The starting design is a 72-residue helical minibinder that lays its first, second and fourth helices against the protein component of ribonuclease P. All structures and binding outcomes described here come from computation, not measurement.

Target sequence: MRKEGLPRREILKRGKDFNHILMEGLWEKGDYFVIYYTWADDKKIGFAASRKINTKVKRNRAKRLMREVYRKNRDLLPEGHYVFMALPQILEADFEELIRSFESLSARIRKRKENGKNGS

Starting binder sequence: ELTQEEFRKLMKKKMEEIFPGSEEEKEAGAYFLAVAIEPDVKTEEQVEAFAKKVEEGYEEAFEEFRKFKADN

Co-folded model of the target and the binder:
Amino acid sequence: MRKEGLPRREILKRGKDFNHILMEGLWEKGDYFVIYYTWADDKKIGFAASRKINTKVKRNRAKRLMREVYRKNRDLLPEGHYVFMALPQILEADFEELIRSFESLSARIRKRKENGKNGS
Amino acid sequence: ELTQEEFRKLMKKKMEEIFPGSEEEKEAGAYFLAVAIEPDVKTEEQVEAFAKKVEEGYEEAFEEFRKFKADN
């Protein structure tokens, strides 16, 4: 079943890619989720939920919220590979709060990419 | 406070000491490096304390990682 609004080519397909991003990547932490990322020429996205969210149903809901936030705002992120880790607080947030958080974290990522381009 | 690069270098060293072997152990190390960001670990002393807790509860930590992997 295709996920509405997310191209299949953007979904991370292998656990090794997941681990590489977590071990070697940069990160931006918000109140509701953490974005782990590495620079790349394409866009690949993975979603995870913190183990501190204690039930499968709640973890699935948290991932679904994170996917929706990404889907509505994906153009804010530069090319790269990303893992979005939902934190427990995401389940109690208004959707507008999540959007504002995503905008803030995305701006930090864009700024870091600009600084990295100057360093190359 | 540590920069992200200093944090990654130190935490990676600690996780490799705790999980030194198989591919699954390397995956566990990556997981705990990432998880350390949630409690806002910022200093060398906080990294040491975090790593000590993971090491002291090795079996429970590894099971937490396996549950994470199964769910994600």

The binder's first helix lies along target Met23, Glu24 and Trp27. Its second runs from the target helix bearing Asn19 and Leu22 onto the strands bearing Trp27, Lys29 and Tyr36. Its fourth helix and tail meet target Ala48 and the basic residues Arg51, Arg59 and Lys63. Each round mutates the baseline, meaning the best design so far.

Round 1 changes binder Ile37 to Tyr and Lys67 to Tyr. The isoleucine rests on target Trp27, Lys29 and Tyr36, and the lysine lies against the like-charged target Arg51. With these mutations, the binder is predicted to bind less avidly. Tyr37 loses target Lys29, and binder Asp71 loses its salt bridge to target Arg51. A ring may be too bulky at position 37, outweighing any relief of repulsion at 67.

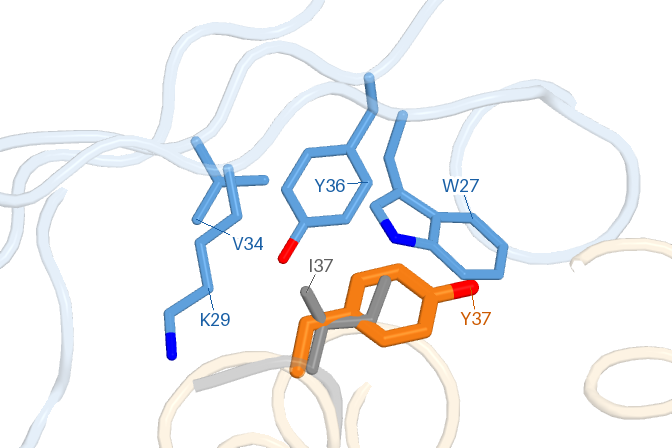
Binder Ile37 to Tyr, with the old side chain gray, the new one orange, and target Trp27, Lys29, Val34 and Tyr36 blue. Each close-up shows one of several predicted models, with close polar atoms joined by dashes; the text follows the consensus of the predictions, so the two can differ.

In round 2, consider binder Arg8 to Gln, Ile37 to Leu and Glu38 to Ser. Arg8 touches target Glu24 and hydrogen bonds to the Gly25 backbone, Ile37 sits on the strands, and Glu38 hydrogen bonds to target Ser50 and touches Leu87. Predicted affinity is sharply lowered. Gln8 bonds instead to the backbone of target Leu22 and Met23, Leu37 loses target Lys29, and Ser38 only grazes that lysine. Serine is probably too short to replace glutamate, though any of the mutations could contribute.

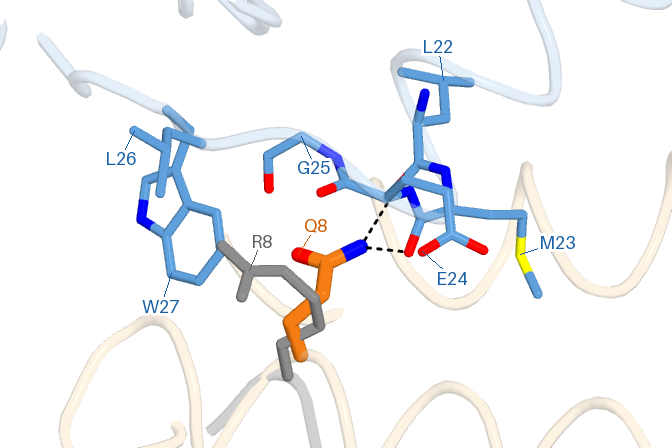
Binder Arg8 to Gln beside target residues Leu22 through Trp27.

Round 3 pairs binder Arg8 to Thr with Glu38 to Ser, again replacing the side chains that reach target Glu24 and Ser50. The computed binding verdict is unfavorable. Thr8 merely brushes target Gly25 and Trp27, and Ser38 again makes little contact. New hydrogen bonds elsewhere, to target Arg112 and Lys29, apparently cannot make up for the lost reach.

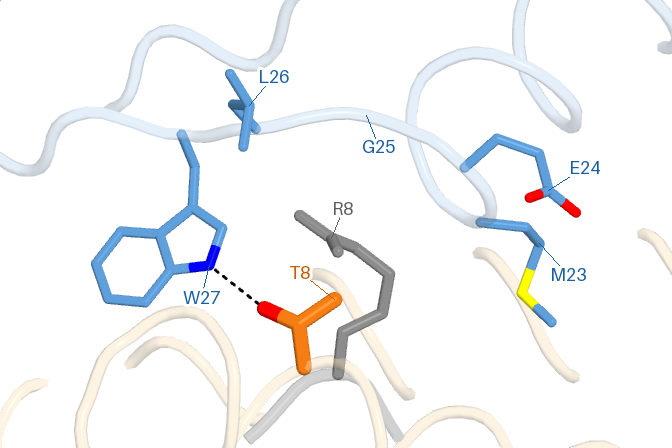
Binder Arg8 to Thr beside target residues Met23 through Trp27.

Round 4 changes binder Lys12 to Glu and Ile37 to Leu. Lys12 touches target Met23 and forms a salt bridge with Glu24, while Ile37 lies against target Trp27, Lys29 and Tyr36. With this pair, the binder is expected to hold the target less tightly. The salt bridge disappears, and Leu37 again misses target Lys29. Placing an acid near target Glu24 and altering the branching at position 37 are both plausible costs.

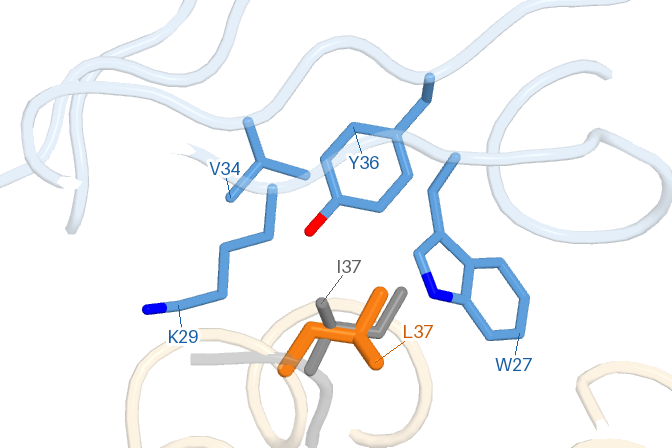
Binder Ile37 to Leu among target Trp27, Lys29, Val34 and Tyr36.

For round 5, take binder Lys12 to Gln and Ile37 to Ser, at the same salt bridge and strand contact. Relative to the baseline, modelled affinity is lowered. Gln12 keeps target Met23 but has no charge to pair with Glu24. Ser37 hydrogen bonds to target Tyr36 and, through the backbone, Lys29, but these polar contacts seem not to repay the loss of a salt bridge and a hydrophobic side chain.

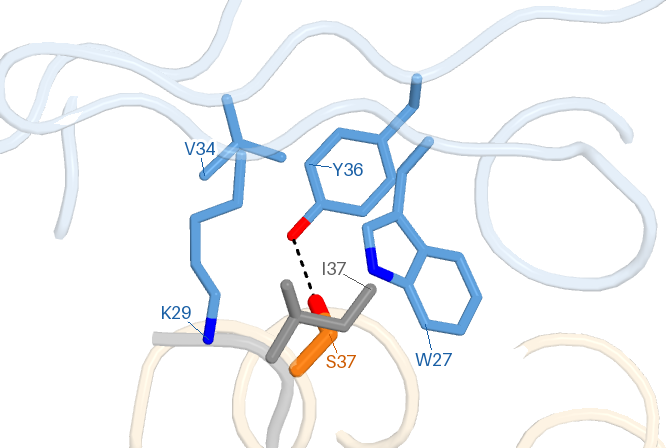
Binder Ile37 to Ser among target Trp27, Lys29, Val34 and Tyr36.

Round 6 changes binder Gln4 to Asp and Ala30 to Asn. Gln4 lies on target Trp27 and hydrogen bonds to its backbone, and Ala30 sits against target Asn19 and Met23. The predicted verdict on binding is unfavorable. Asn30 gains a hydrogen bond to target Asn19, but Asp4 loses the backbone bond, and binder Arg8 and Lys12 lose contacts with target Glu24. Aspartate is shorter than glutamine and lacks its donor group, which may loosen the first helix.

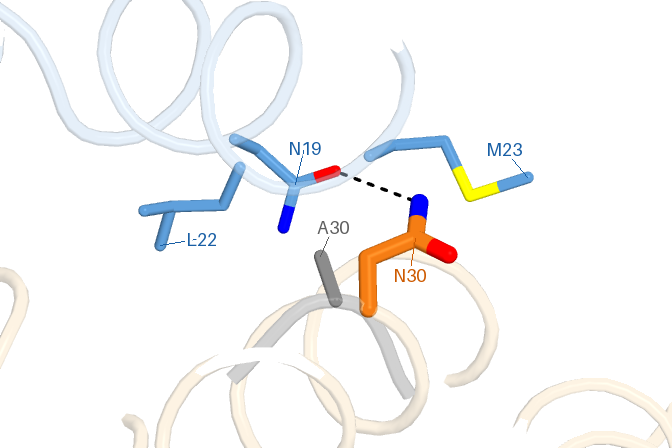
Binder Ala30 to Asn against target Asn19, Leu22 and Met23.

Round 7 changes binder Gln4 to Trp, Tyr31 to Trp and Phe68 to Glu. Gln4 bonds to target Trp27, Tyr31 skims target Arg51, and Phe68 nestles among target Phe18, Ala48, Arg51 and Met85. With these mutations, the binder is predicted to bind far less avidly. It cannot be placed reliably on the target, so its contacts are unknown. Putting a charge in Phe68's largely nonpolar site is a likely cause, although the tryptophans may also matter.

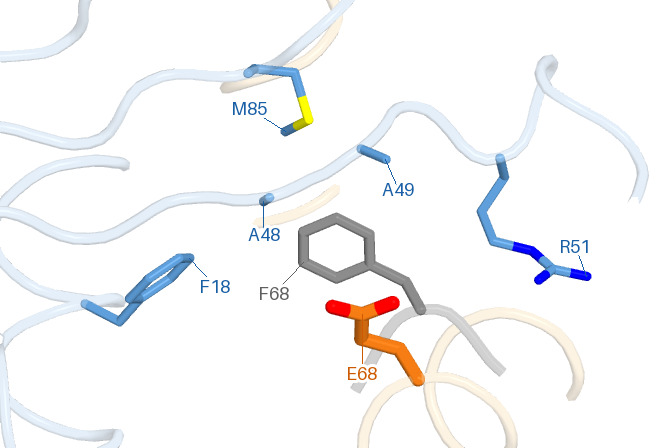
Binder Phe68 to Glu, with the variant laid onto the earlier design's pose, near target Phe18, Ala48, Arg51 and Met85.

In round 8, consider binder Ile37 to Val and Asn72 to Gln. Ile37 occupies the strand site, while Asn72 touches target Ala48 and hydrogen bonds to Lys63 and the Ala49 backbone. Predicted affinity is raised, and both mutations enter the baseline. Val37 keeps target Trp27, Lys29 and Tyr36 and adds Val34, while Gln72 stays on target Ala48 and makes a backbone hydrogen bond with Arg14. Valine retains the beta-branching that tyrosine, leucine and serine lack, which may suit the site, but the gain could also come from Gln72.

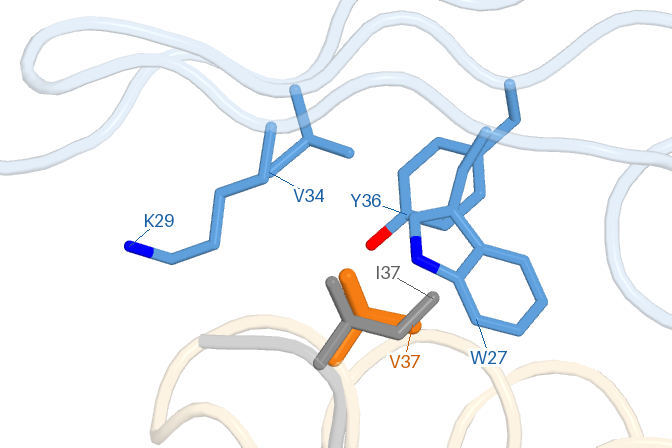
Binder Ile37 to Val among target Trp27, Lys29, Val34 and Tyr36.

Round 9 changes binder Ala30 to Arg and Glu64 to Ile. The alanine faces target Asn19 and Met23, and the glutamate touches target Arg51 in the starting model. The computed binding verdict is strongly unfavorable. No dependable pose emerges. Arginine may be too large to fit against the target helix, and isoleucine removes an acid near a basic patch.

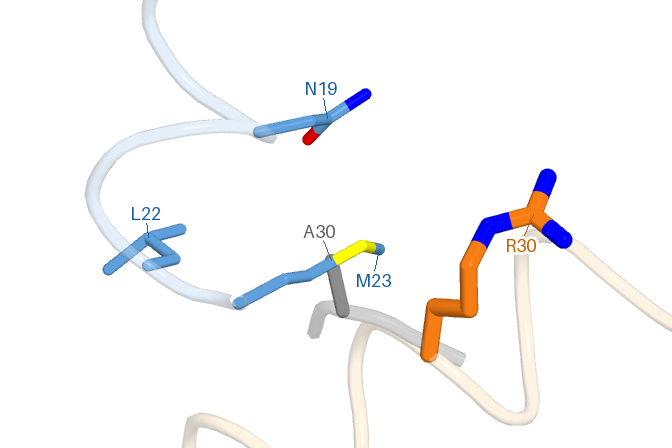
Binder Ala30 to Arg with target Asn19, Leu22 and Met23.

Round 10 changes binder Phe7 to Glu and Arg8 to Gln. In the baseline, Phe7 leans on target Trp27, and Arg8 touches target Glu24 and bonds to its backbone. With this pair, much weaker binding is expected. Glu7 forms a salt bridge with target Lys29, which loses its packing against binder Asp40, and Gln8 leaves target Glu24 for Trp27. The new charge pair seems a poor trade for the aromatic contact and the arginine's hold.

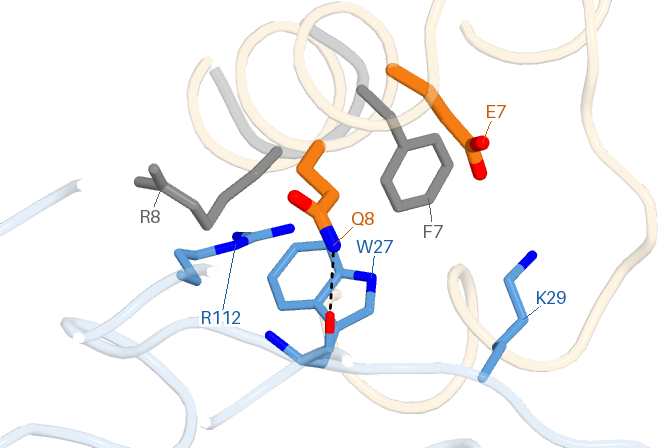
Binder Phe7 to Glu and Arg8 to Gln, with the old binder laid onto the new pose, near target Trp27, Lys29 and Arg112.

For round 11, take binder Lys26 to Ala, Val37 to Ala and Phe68 to Gln. Lys26 grazes target Asn19 and Met23, Val37 fills the strand site, and Phe68 contacts target Ala48, Arg51 and Met85. Modelled affinity falls far below the baseline's. The binder's placement is too uncertain to give contacts, but stripping hydrophobic surface from both 37 and 68 is the likely reason.

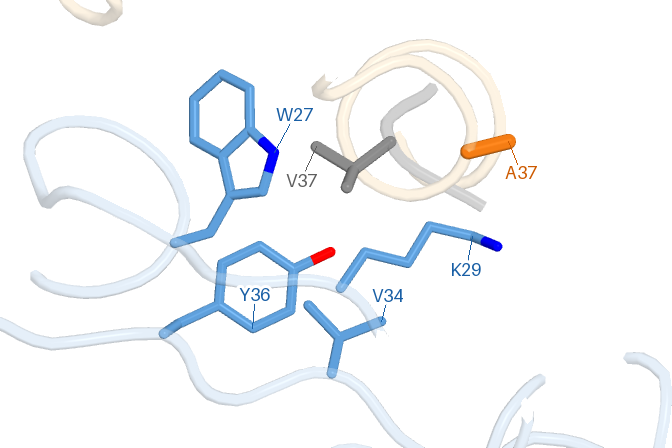
Binder Val37 to Ala with target Trp27, Lys29, Val34 and Tyr36.

Round 12 changes binder Ala30 to Thr and Lys67 to Trp. Ala30 abuts target Asn19 and Met23, and Lys67 rests on target Arg51. The predicted verdict is heavily against the pair. Thr30 adds target Leu22 and Trp67 adds target Arg59, yet binder Arg8, Leu33 and Phe68 lose contacts with target Glu24, Met23 and Arg51, respectively. The extra bulk may gain local contact while unseating its neighbors.

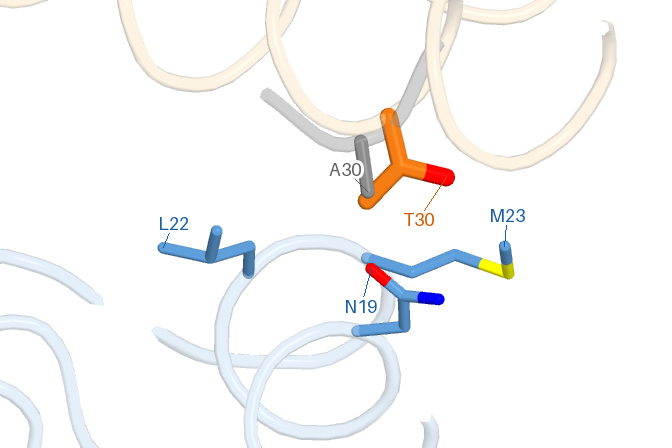
Binder Ala30 to Thr against target Asn19, Leu22 and Met23.

Round 13 changes binder Leu33 to Met and Ala34 to Met. Leu33 touches target Met23, while Ala34 touches target Leu22 and Tyr36, with a backbone hydrogen bond to the latter. With these mutations, the binder is predicted to bind more avidly, and both are carried forward. Met33 stays on target Met23, and Met34 keeps the alanine's contacts while extending to target Ala48 and Met85. Its flexible nonpolar chain probably fills space that alanine leaves empty, though neither mutation is tested alone.

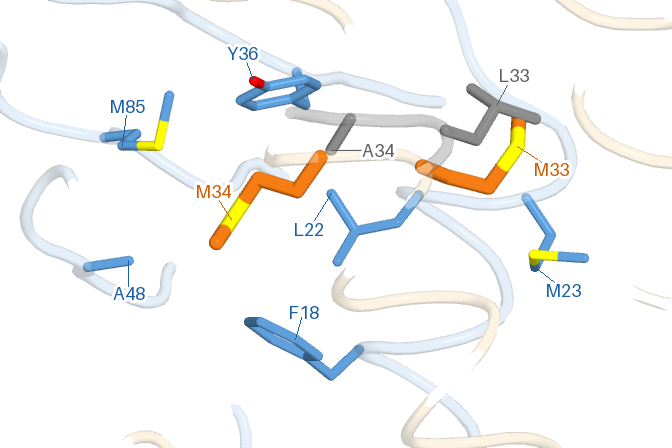
Binder Leu33 to Met and Ala34 to Met among target Leu22, Met23, Tyr36, Ala48 and Met85.

In round 14, consider binder Pro39 to Leu, Lys67 to Ala and Lys69 to Arg. Pro39 only brushes target Lys29, and neither binder lysine now has a lasting target contact. Computed affinity is raised, and all three mutations join the baseline. Leu39 and Ala67 just graze target Lys52 and Arg51, respectively, and Arg69 makes no consistent contact, so direct contacts explain little. Removing a positive charge near the target's arginines may help, as binder Phe68 and Asp71 gain packing against target Arg51 and Arg59.

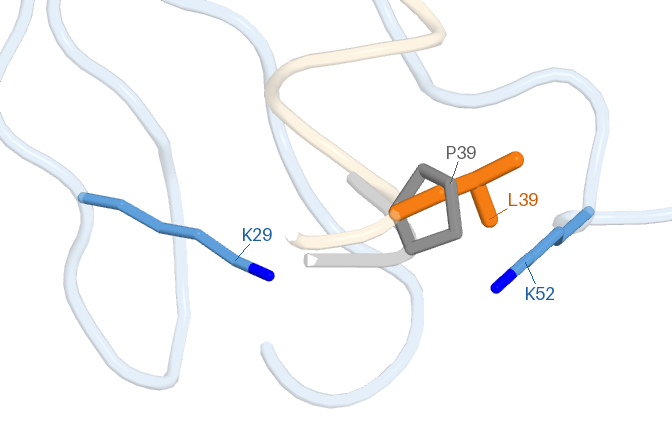
Binder Pro39 to Leu near target Lys29 and Lys52.

Round 15 changes binder Glu38 to Trp and Leu39 to Thr. Glu38 hydrogen bonds to target Ser50, has a backbone bond with Lys29, and lies against Lys52, Met85 and Leu87, whereas Leu39 hardly reaches target Lys52. The modelled binding verdict is strongly unfavorable. Trp38 touches target Ser50, Lys52 and Leu87 but makes neither hydrogen bond, and Thr39 has no stable contact. The site appears to prefer a hydrogen bond acceptor to aromatic bulk.

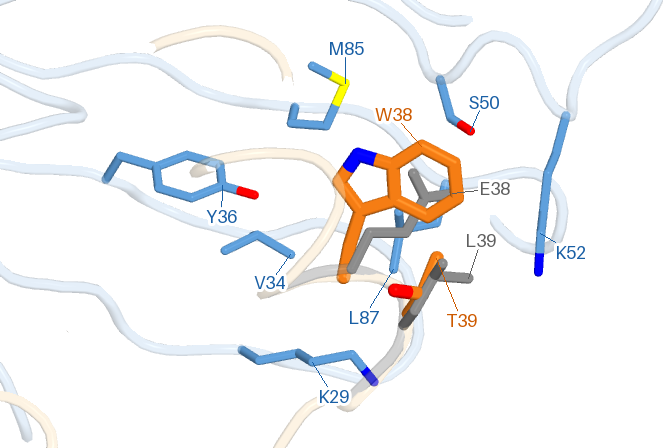
Binder Glu38 to Trp and Leu39 to Thr near target Lys29, Ser50, Lys52, Met85 and Leu87.

Round 16 changes binder Met33 to Ile, Met34 to Tyr and Asp40 to Gly. Met33 touches target Met23, Met34 sits among target Leu22, Tyr36 and Met85, and Asp40 forms a salt bridge with target Lys29. With these mutations, the binder is expected to bind far less avidly. Ile33 and Tyr34 keep the same partners, but Gly40 loses the salt bridge, and binder Glu38 and Gln72 lose hydrogen bonds to target Lys29 and Phe47. The missing charge, a looser loop and a rigid ring at 34 could each contribute.

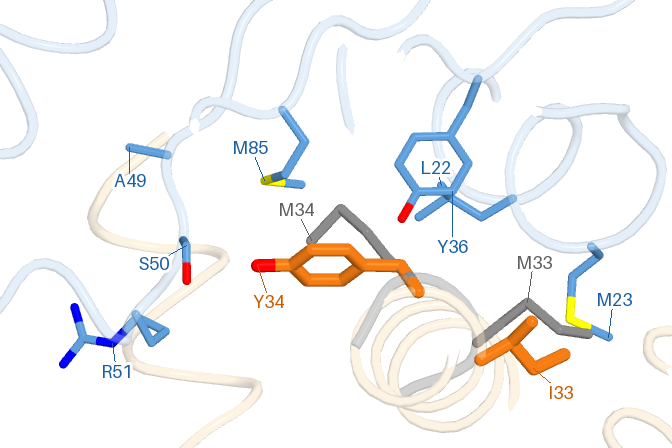
Binder Met33 to Ile and Met34 to Tyr among target Leu22, Met23, Tyr36 and Met85.

The best design overall is the baseline from round 14, carrying binder Leu33 to Met, Ala34 to Met, Ile37 to Val, Pro39 to Leu, Lys67 to Ala, Lys69 to Arg and Asn72 to Gln. It is predicted to bind far better than the starting design, and its interface is modelled with confidence.

Final binder sequence: ELTQEEFRKLMKKKMEEIFPGSEEEKEAGAYFMMVAVELDVKTEEQVEAFAKKVEEGYEEAFEEFRAFRADQ

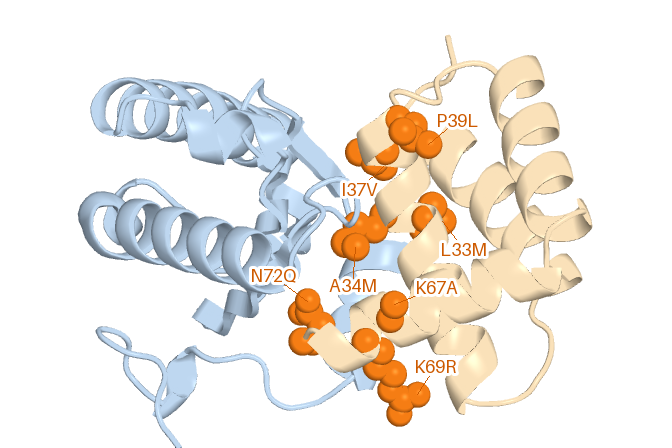
The whole final complex, with the target pale blue, the binder pale orange, and side chains that differ from the start as orange spheres.

Against this target, the predictions favor a closely fitted nonpolar center on the binder's second helix: a small alanine at 30 against target Asn19, Leu22 and Met23, methionine at 33 on target Met23, methionine at 34 reaching target Leu22, Tyr36 and Met85, and a compact valine at 37 on target Trp27 and Tyr36. They also favor keeping the binder's aromatic Phe7, along with Phe68 on target Ala48 and Arg51.

Around that center, they favor polar side chains of suitable length and charge. Binder Gln4 and Gln72 bond to the backbone of target Trp27 and Phe47, and binder Arg8 and Lys12 face the acidic target Glu24. Binder Glu38 bonds to target Ser50, while binder Asp40 and Asp71 pair with target Lys29 and Arg59.

Because the mutations come in groups, each preference is an inference. The binder changes that the predictions disfavor are enlarging position 30, shortening 4, 8 or 38, removing the charge at 12 or 40, placing large rings at 37, 38 or 67, and making 7, 37 or 68 polar.